# Mutating a minibinder against snail profilin

A tryptophan on a helix near the N terminus is the landmark of this site on profilin, an actin-binding protein, here from a caenogastropod snail. Strands from both ends of the target chain run nearby, offering backbone edges to a 67-residue minibinder.

Target sequence: MLELMTWSEIVDNLRTEGNLSMAAIFDLDGEKMAATQGITISKSEVQSLLNSLQIPCTNIYSLYIGGSTVKCMRLDDRTLIGRAPNEVFVAHRSNDVLICAYTPIGNDSSCLGSVKTFALKLNMQAIPGAVATPSLI

Starting binder: NSEVEELMRFLEANKKFGTIYIFMRRKGSSISLLFKVDLSKVKSEEEIRKIAEEMLKMFEEKLKENQ

Predicted structure:
């Protein structure tokens, strides 16, 4: 079956299926593709997240994300988990996007599993440029 | 032809996930479509080809609407 969707519908599916408080998807330049209500993560904050994933650090460190300090730990070169004041924060980088999610304290591994599984299902496919769209050049 | 074959290879490589989401765009264009593709019951190359052809057809129709 083939169905058209919006990025907002995709993010809502992630939130619901993962039983998450909030979720967002950003491209790798830091632009928001979609987010559920309440997410205030800025482009520069996404870039900080992506940069922190590239640094091989085993320590807990702090990032300012979405208006609060998040105490973070890098789990691997693509995955960060953190503690916001009242929630767990997860960020996971696929080949194409950064997925961010918040979940209640105690749901850490379930959230991480849901985010990683969703990232495997979400792909970008570029089709070669066509002469049929000259007005955009 | 080559666009259909490339998309078919992508769909076949991702069939193991059952349901996938594909963000399709034309290189150098802001026009895009986002598909939910259920591959869980697909059994043949011909079924994959029909899905790929339909995706490209819908995408080309989207491009025309934005001319």
């Amino acid at each position: 079956m083939l169905e058209l969707m919006t990025w907002s519908e995709i993010v809502d599916n992630l939130r619901t299926e993962g039983n998450l408080s909030m979720a967002a998807i950003f491209d790798l330049d830091g632009e928001k593709m979609a987010a559920t209500q309440g997410i205030t993560i800025s482009k520069s904050e996404v870039q900080s997240l992506l940069n922190s994933l590239q640094i091989p650090c085993t320590n807990i460190y702090s990032l300012y994300i979405g208006g609060s300090t998040v105490k973070c730990m890098r789990l691997d070169d693509r995955t960060l988990i953190g503690r916001a004041p009242n929630e767990v924060f997860v960020a996971h980088r696929s080949n194409d996007v950064l997925i961010c999610a918040y979940t209640p304290i105690g749901n850490d591994s379930s959230c991480l599993g849901s985010v990683k599984t969703f990232a495997l299902k979400l792909n970008m496919q570029a089709i070669p440029g066509a002469v049929a769209t000259p007005s955009l050049i | 032809n080559s666009e259909v074959e490339e998309l078919m290879r992508f769909l076949e490589a991702n069939k193991k996930f059952g349901t996938i989401y594909i963000f399709m765009r034309r290189k150098g264009s802001s026009i895009s479509l986002l598909f939910k593709v259920d591959l869980s019951k697909v059994k043949s190359e011909e079924e994959i080809r029909k899905i790929a052809e339909e995706m490209l057809k819908m995408f080309e129709e989207k491009l025309k609407e934005n001319q």

All structures and binding outcomes here are computed, and none has been checked by experiment.

In the starting model, the binder's first strand pairs with target K121 through I127, and its second with target M1 through M5. Binder F23 and L34 both rest against that tryptophan, target W7. Each candidate is made from the template, meaning the best design so far, and all mutations are in the binder.

## Candidate 1: R25E

By the model's reckoning, the R25E variant is a weaker binder than the template. On the first strand, R25 forms backbone hydrogen bonds with target Q125 and I127. With glutamate, the binder shifts and this position pairs with target E3 instead, bringing two negative charges together. The lost pairing and the repulsion may both contribute.

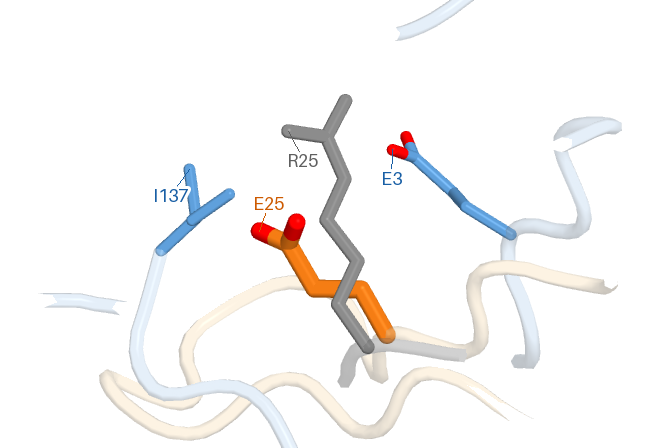
R25E near target E3 and I137, with the old binder overlaid on the new pose, the old side chain gray, the new one orange and target residues blue. Each close-up shows one of several predicted models, with close polar atoms joined by dashes; the text goes by what most predictions agree on, which may be fewer bonds.

## Candidate 2: I22V

As far as predicted binding goes, I22V is beneficial. This first-strand residue only grazes target N123 and Q125, before and after losing a methyl group, so the contacts don't explain the gain. V22 joins the template.

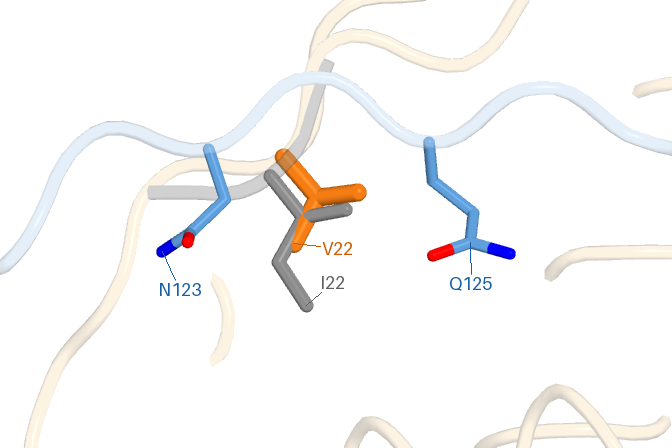
I22V beside target N123 and Q125.

## Candidate 3: F10L

As a result of F10L, predicted affinity increases. Leucine on the first helix lies against target N123 and Q125, as phenylalanine did. The differences are nearby: binder N14 and the backbone of binder Y21 gain hydrogen bonds to target N123, and binder F17 reaches target K121. The smaller side chain may let its neighbours settle closer. L10 is carried forward.

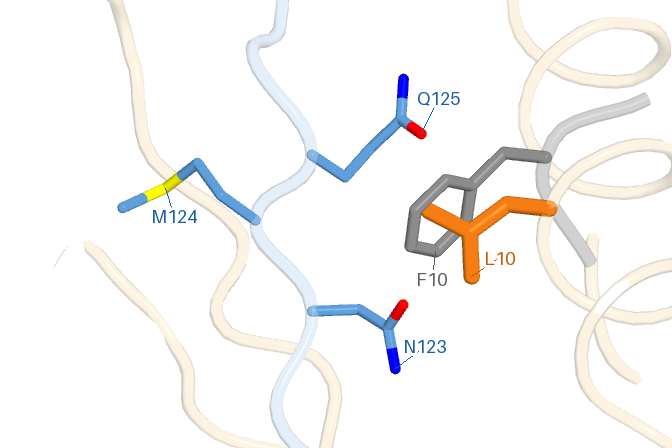
F10L with target N123, M124 and Q125.

## Candidate 4: R25E

The computed binding call for R25E on the updated template is a large loss. Where R25 paired with target Q125 and I127, the model now finds no reliable placement for the binder. Those bonds use the backbone, but the side chain may still influence whether the strands line up.

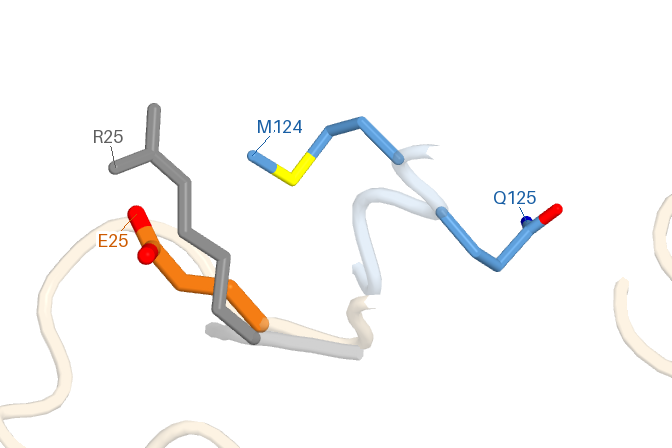
R25E overlaid on the template's pose, near target M124 and Q125.

## Candidate 5: E6M

With E6M, the binder's modelled hold on the target loosens sharply. E6, on the first helix, only brushes target Q125, yet the variant cannot be docked with confidence. So slight a contact doesn't account for the drop, and the template is unchanged.

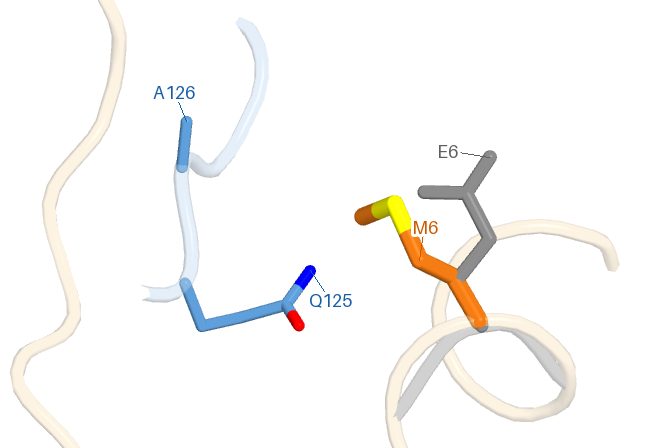
E6M overlaid on the template's pose, beside target Q125 and A126.

## Candidate 6: F23S, R25E and L56M

In silico, F23S, R25E and L56M together should lower affinity greatly. Binder F23 covered target W7 and M124 while pairing with target N123 and Q125. In the shifted complex, S23 meets target M5 instead, and E25 leaves its strand partners to skim target M1. On the second helix, M56 loses leucine's faint contact with target I127. Removing the aromatic ring is plausibly costly, but R25E is already damaging alone, so the blame can't be divided.

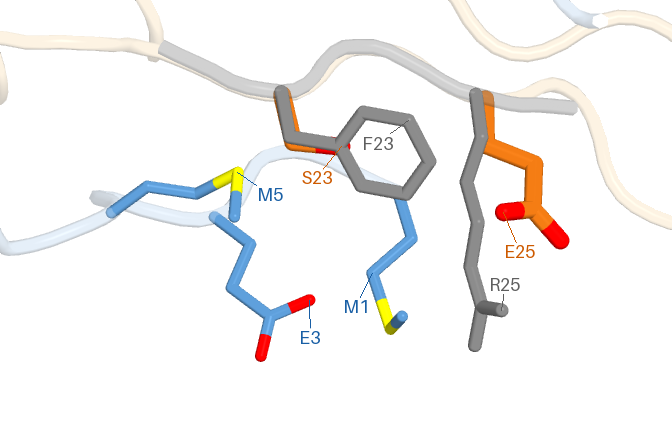
F23S and R25E near target M1, E3 and M5, with the old binder overlaid on the new pose.

## Candidate 7: K36N

The model rates the K36N variant a far weaker binder than the template. On the second strand, K36 pairs with the backbone of target E3 and leans on target M5; the variant has no dependable bound arrangement. Asparagine is shorter and less suited to strands, which could undermine both contacts.

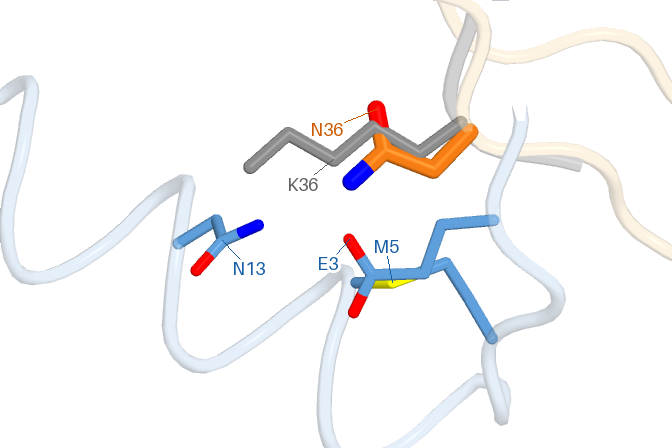
K36N overlaid on the template's pose, with target E3, M5 and N13.

## Candidate 8: N14Y

For predicted binding, N14Y is detrimental. Tyrosine keeps this first-helix position's hydrogen bond to target N123 and adds packing against it. However, binder L10 loses target N123 and Q125, and binder Y21 loses a backbone hydrogen bond to target N123. The ring seems to gain its contact at its neighbours' expense.

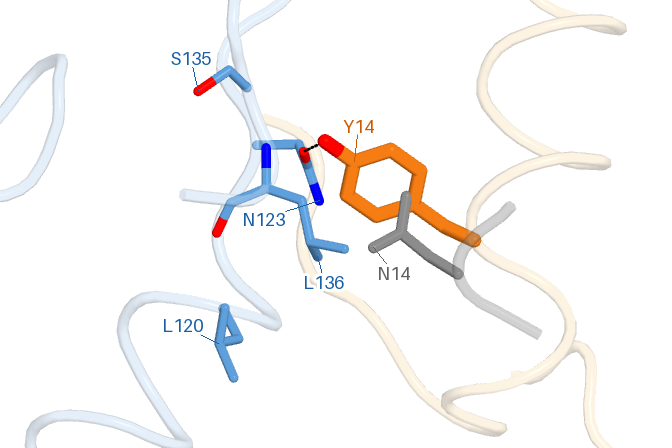
N14Y among target L120, N123, S135 and L136.

## Candidate 9: R25Q, L34I and F35H

As a result of R25Q, L34I and F35H, computed affinity decreases steeply. All three strand positions keep their partners: Q25 pairs with target Q125 and I127, I34 contacts target M5, T6, W7 and I10, and H35 sits on target L2 and L4. Binder Y21 gains target M5 and binder M58 gains target L2, although Y21 loses a backbone hydrogen bond to target N123. Polar histidine may suit those leucines poorly, but the contacts hardly explain so large a loss, and no mutation is isolated.

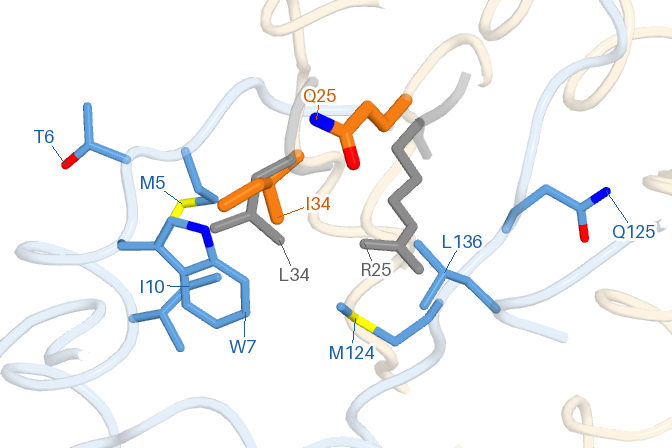
L34I and R25Q with target M5, T6, W7, I10, M124 and Q125.

## Candidate 10: E6M, F17L and F59L

The predicted binding call for E6M, F17L and F59L is a gain. Where E6 hardly met target Q125, M6 lies across target Q125, I127 and P128, a largely nonpolar surface that suits methionine. L17 keeps target L120 and K121, and L59, on the second helix, keeps target I127. Binder E3, I20 and K27 gain packing on target I127, K121 and P128 respectively, while binder R26 loses target G129.

E6M alone was a large predicted loss, so context matters. Perhaps the smaller leucines let the helices adjust around methionine, but the credit belongs to the set. All three enter the template.

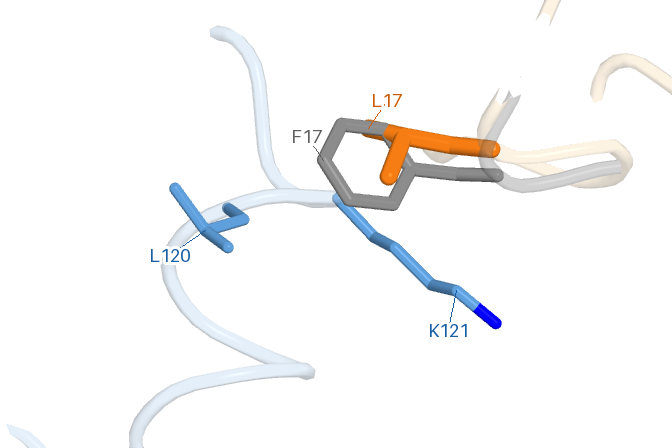
F17L beside target L120 and K121.

## Candidate 11: E3K, L10A and L17F

With E3K, L10A and L17F, the binder's predicted hold loosens. All lie on the first helix. K3 still contacts target I127 and bonds to the backbone of target G129, but loses packing on G129 and the bond to target A130. A10 scarcely reaches target N123 and Q125, while F17 keeps leucine's partners. Binder M6 also loses target Q125, and binder Y21 loses target L122 and a backbone bond to target N123. Generally thinner packing is a plausible cause.

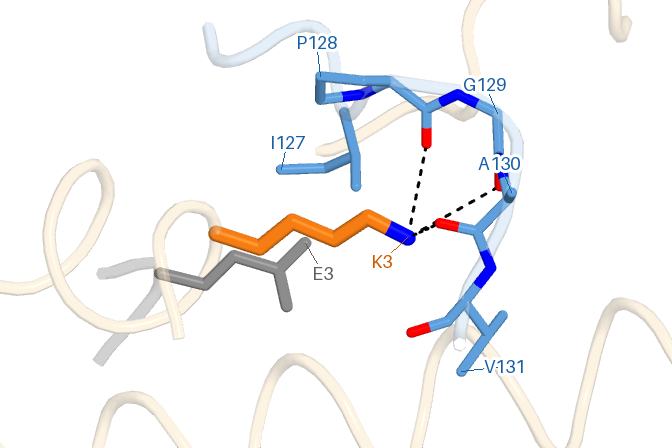
E3K near target I127 through V131.

## Candidate 12: D38E, M58F and L59E

In silico, D38E, M58F and L59E should cut affinity substantially. In the template, D38 pairs with target M1 from the second strand, while M58 and L59 on the second helix cover target L4 and I127 respectively. No trustworthy complex emerges for the variant. A charge against hydrophobic target I127 is one suspect, though either of the other mutations could contribute.

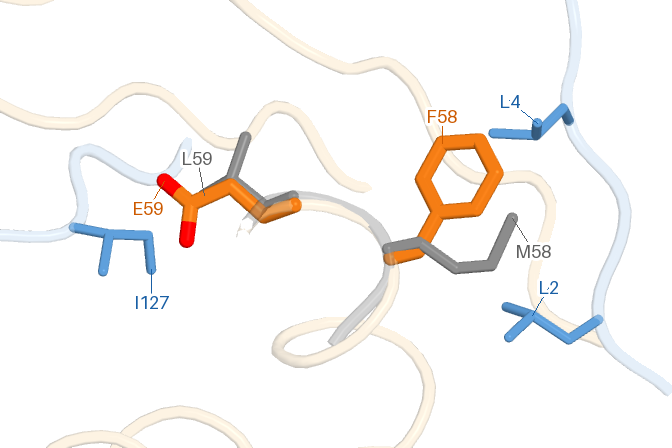
M58F and L59E overlaid on the template's pose, near target L2, L4 and I127.

## Candidate 13: K27P

By the model's reckoning, K27P makes a much weaker binder. In the loop after the first strand, K27 shares a backbone hydrogen bond with target I127 and rests on target P128. Proline lacks an amide hydrogen and restricts the backbone, which probably disrupts that pairing. The binder moves, leaving P27 against target M1, and binder M6, Y21 and I51 lose contacts.

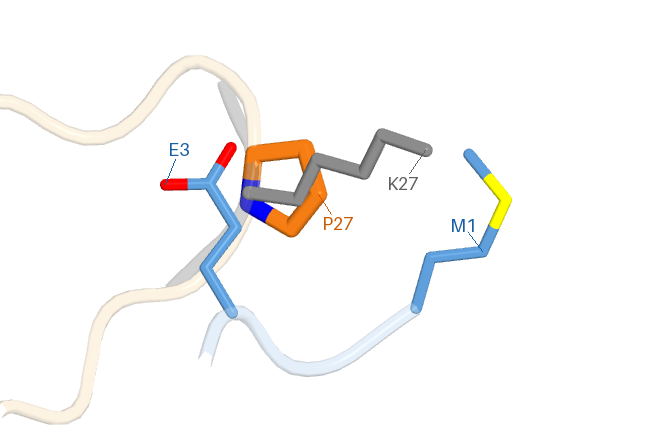
K27P near target M1 and E3, with the old binder overlaid on the new pose.

## Candidate 14: M6Y

As far as modelled binding goes, M6Y is strongly detrimental. Binder M6 spans target Q125, I127 and P128, whereas tyrosine leaves the binder's placement uncertain. A rigid ring may be unable to follow the surface that flexible methionine fits.

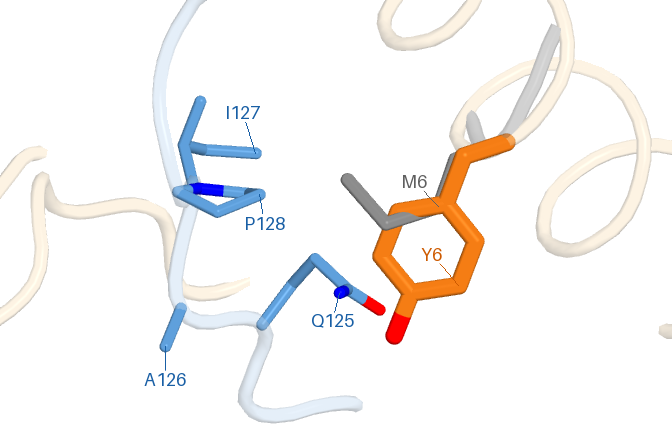
M6Y overlaid on the template's pose, with target Q125 through P128.

## Candidate 15: E3M, L17E and K27S

As a result of E3M, L17E and K27S, expected affinity falls sharply. The variant has no convincing docked position, so only the old contacts offer clues. M3 cannot reproduce glutamate's hydrogen bonds to the backbone of target G129 and A130, E17 puts charge where leucine met target L120 and K121, and S27 offers target P128 less surface. Any of these might matter.

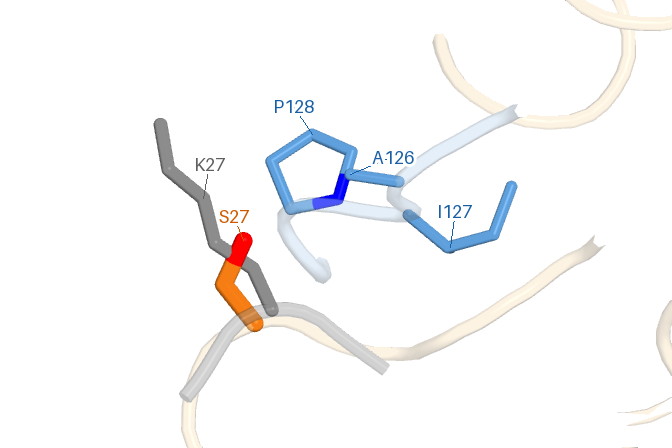
K27S overlaid on the template's pose, beside target A126, I127 and P128.

## Candidate 16: I51W

The computed binding call for I51W is a large loss. I51, on the second helix, touches target M1, and with tryptophan the model cannot settle on a complex. The bulky ring may crowd the target's N terminus or the binder's own core.

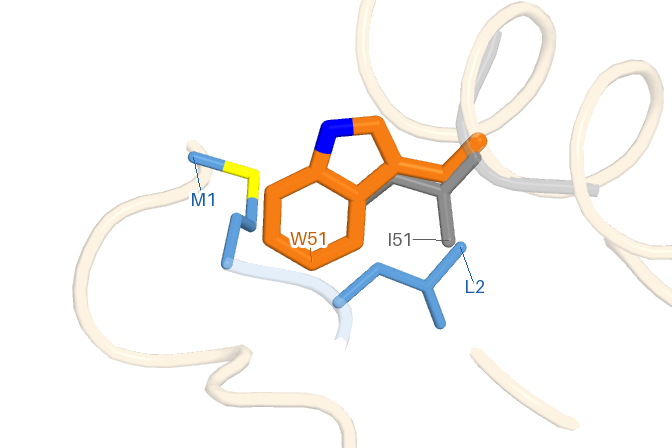
I51W overlaid on the template's pose, near target M1 and L2.

## The final design and what the target wants

Candidate 10 is the best design, carrying E6M, F10L, F17L, I22V and F59L. It is predicted to bind far better than the start, with a confidently modelled interface.

Final binder: NSEVEMLMRLLEANKKLGTIYVFMRRKGSSISLLFKVDLSKVKSEEEIRKIAEEMLKMLEEKLKENQ

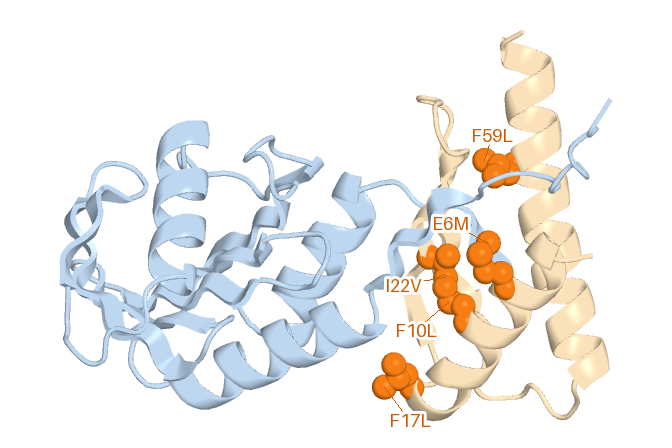
The final complex, with the target pale blue, the binder pale orange and the side chains that differ from the start as orange spheres.

The predictions favor a binder that pairs with both target strands, through Y21, F23, R25 and K27 on one side and L34, K36 and D38 on the other. Hydrophobic side chains accompany that pairing: binder F23 and L34 on target W7, binder Y21 on target I10 and F118, and binder F35 on target L2 and L4.

On the binder's helices, they favor moderate size: leucine at 10, asparagine at 14 to bond with target N123, and isoleucine at 51. Flexible M6 is favored in the company of L17 and L59, and the best model keeps binder E3 bonded to the target's backbone.

The predictions argue against glutamate at binder position 25, proline at 27, asparagine at 36, and aromatic rings at 6, 10, 14 or 51. Polar replacements at 17, 23, 35 and 59 also look risky, though that evidence comes only from combined mutations.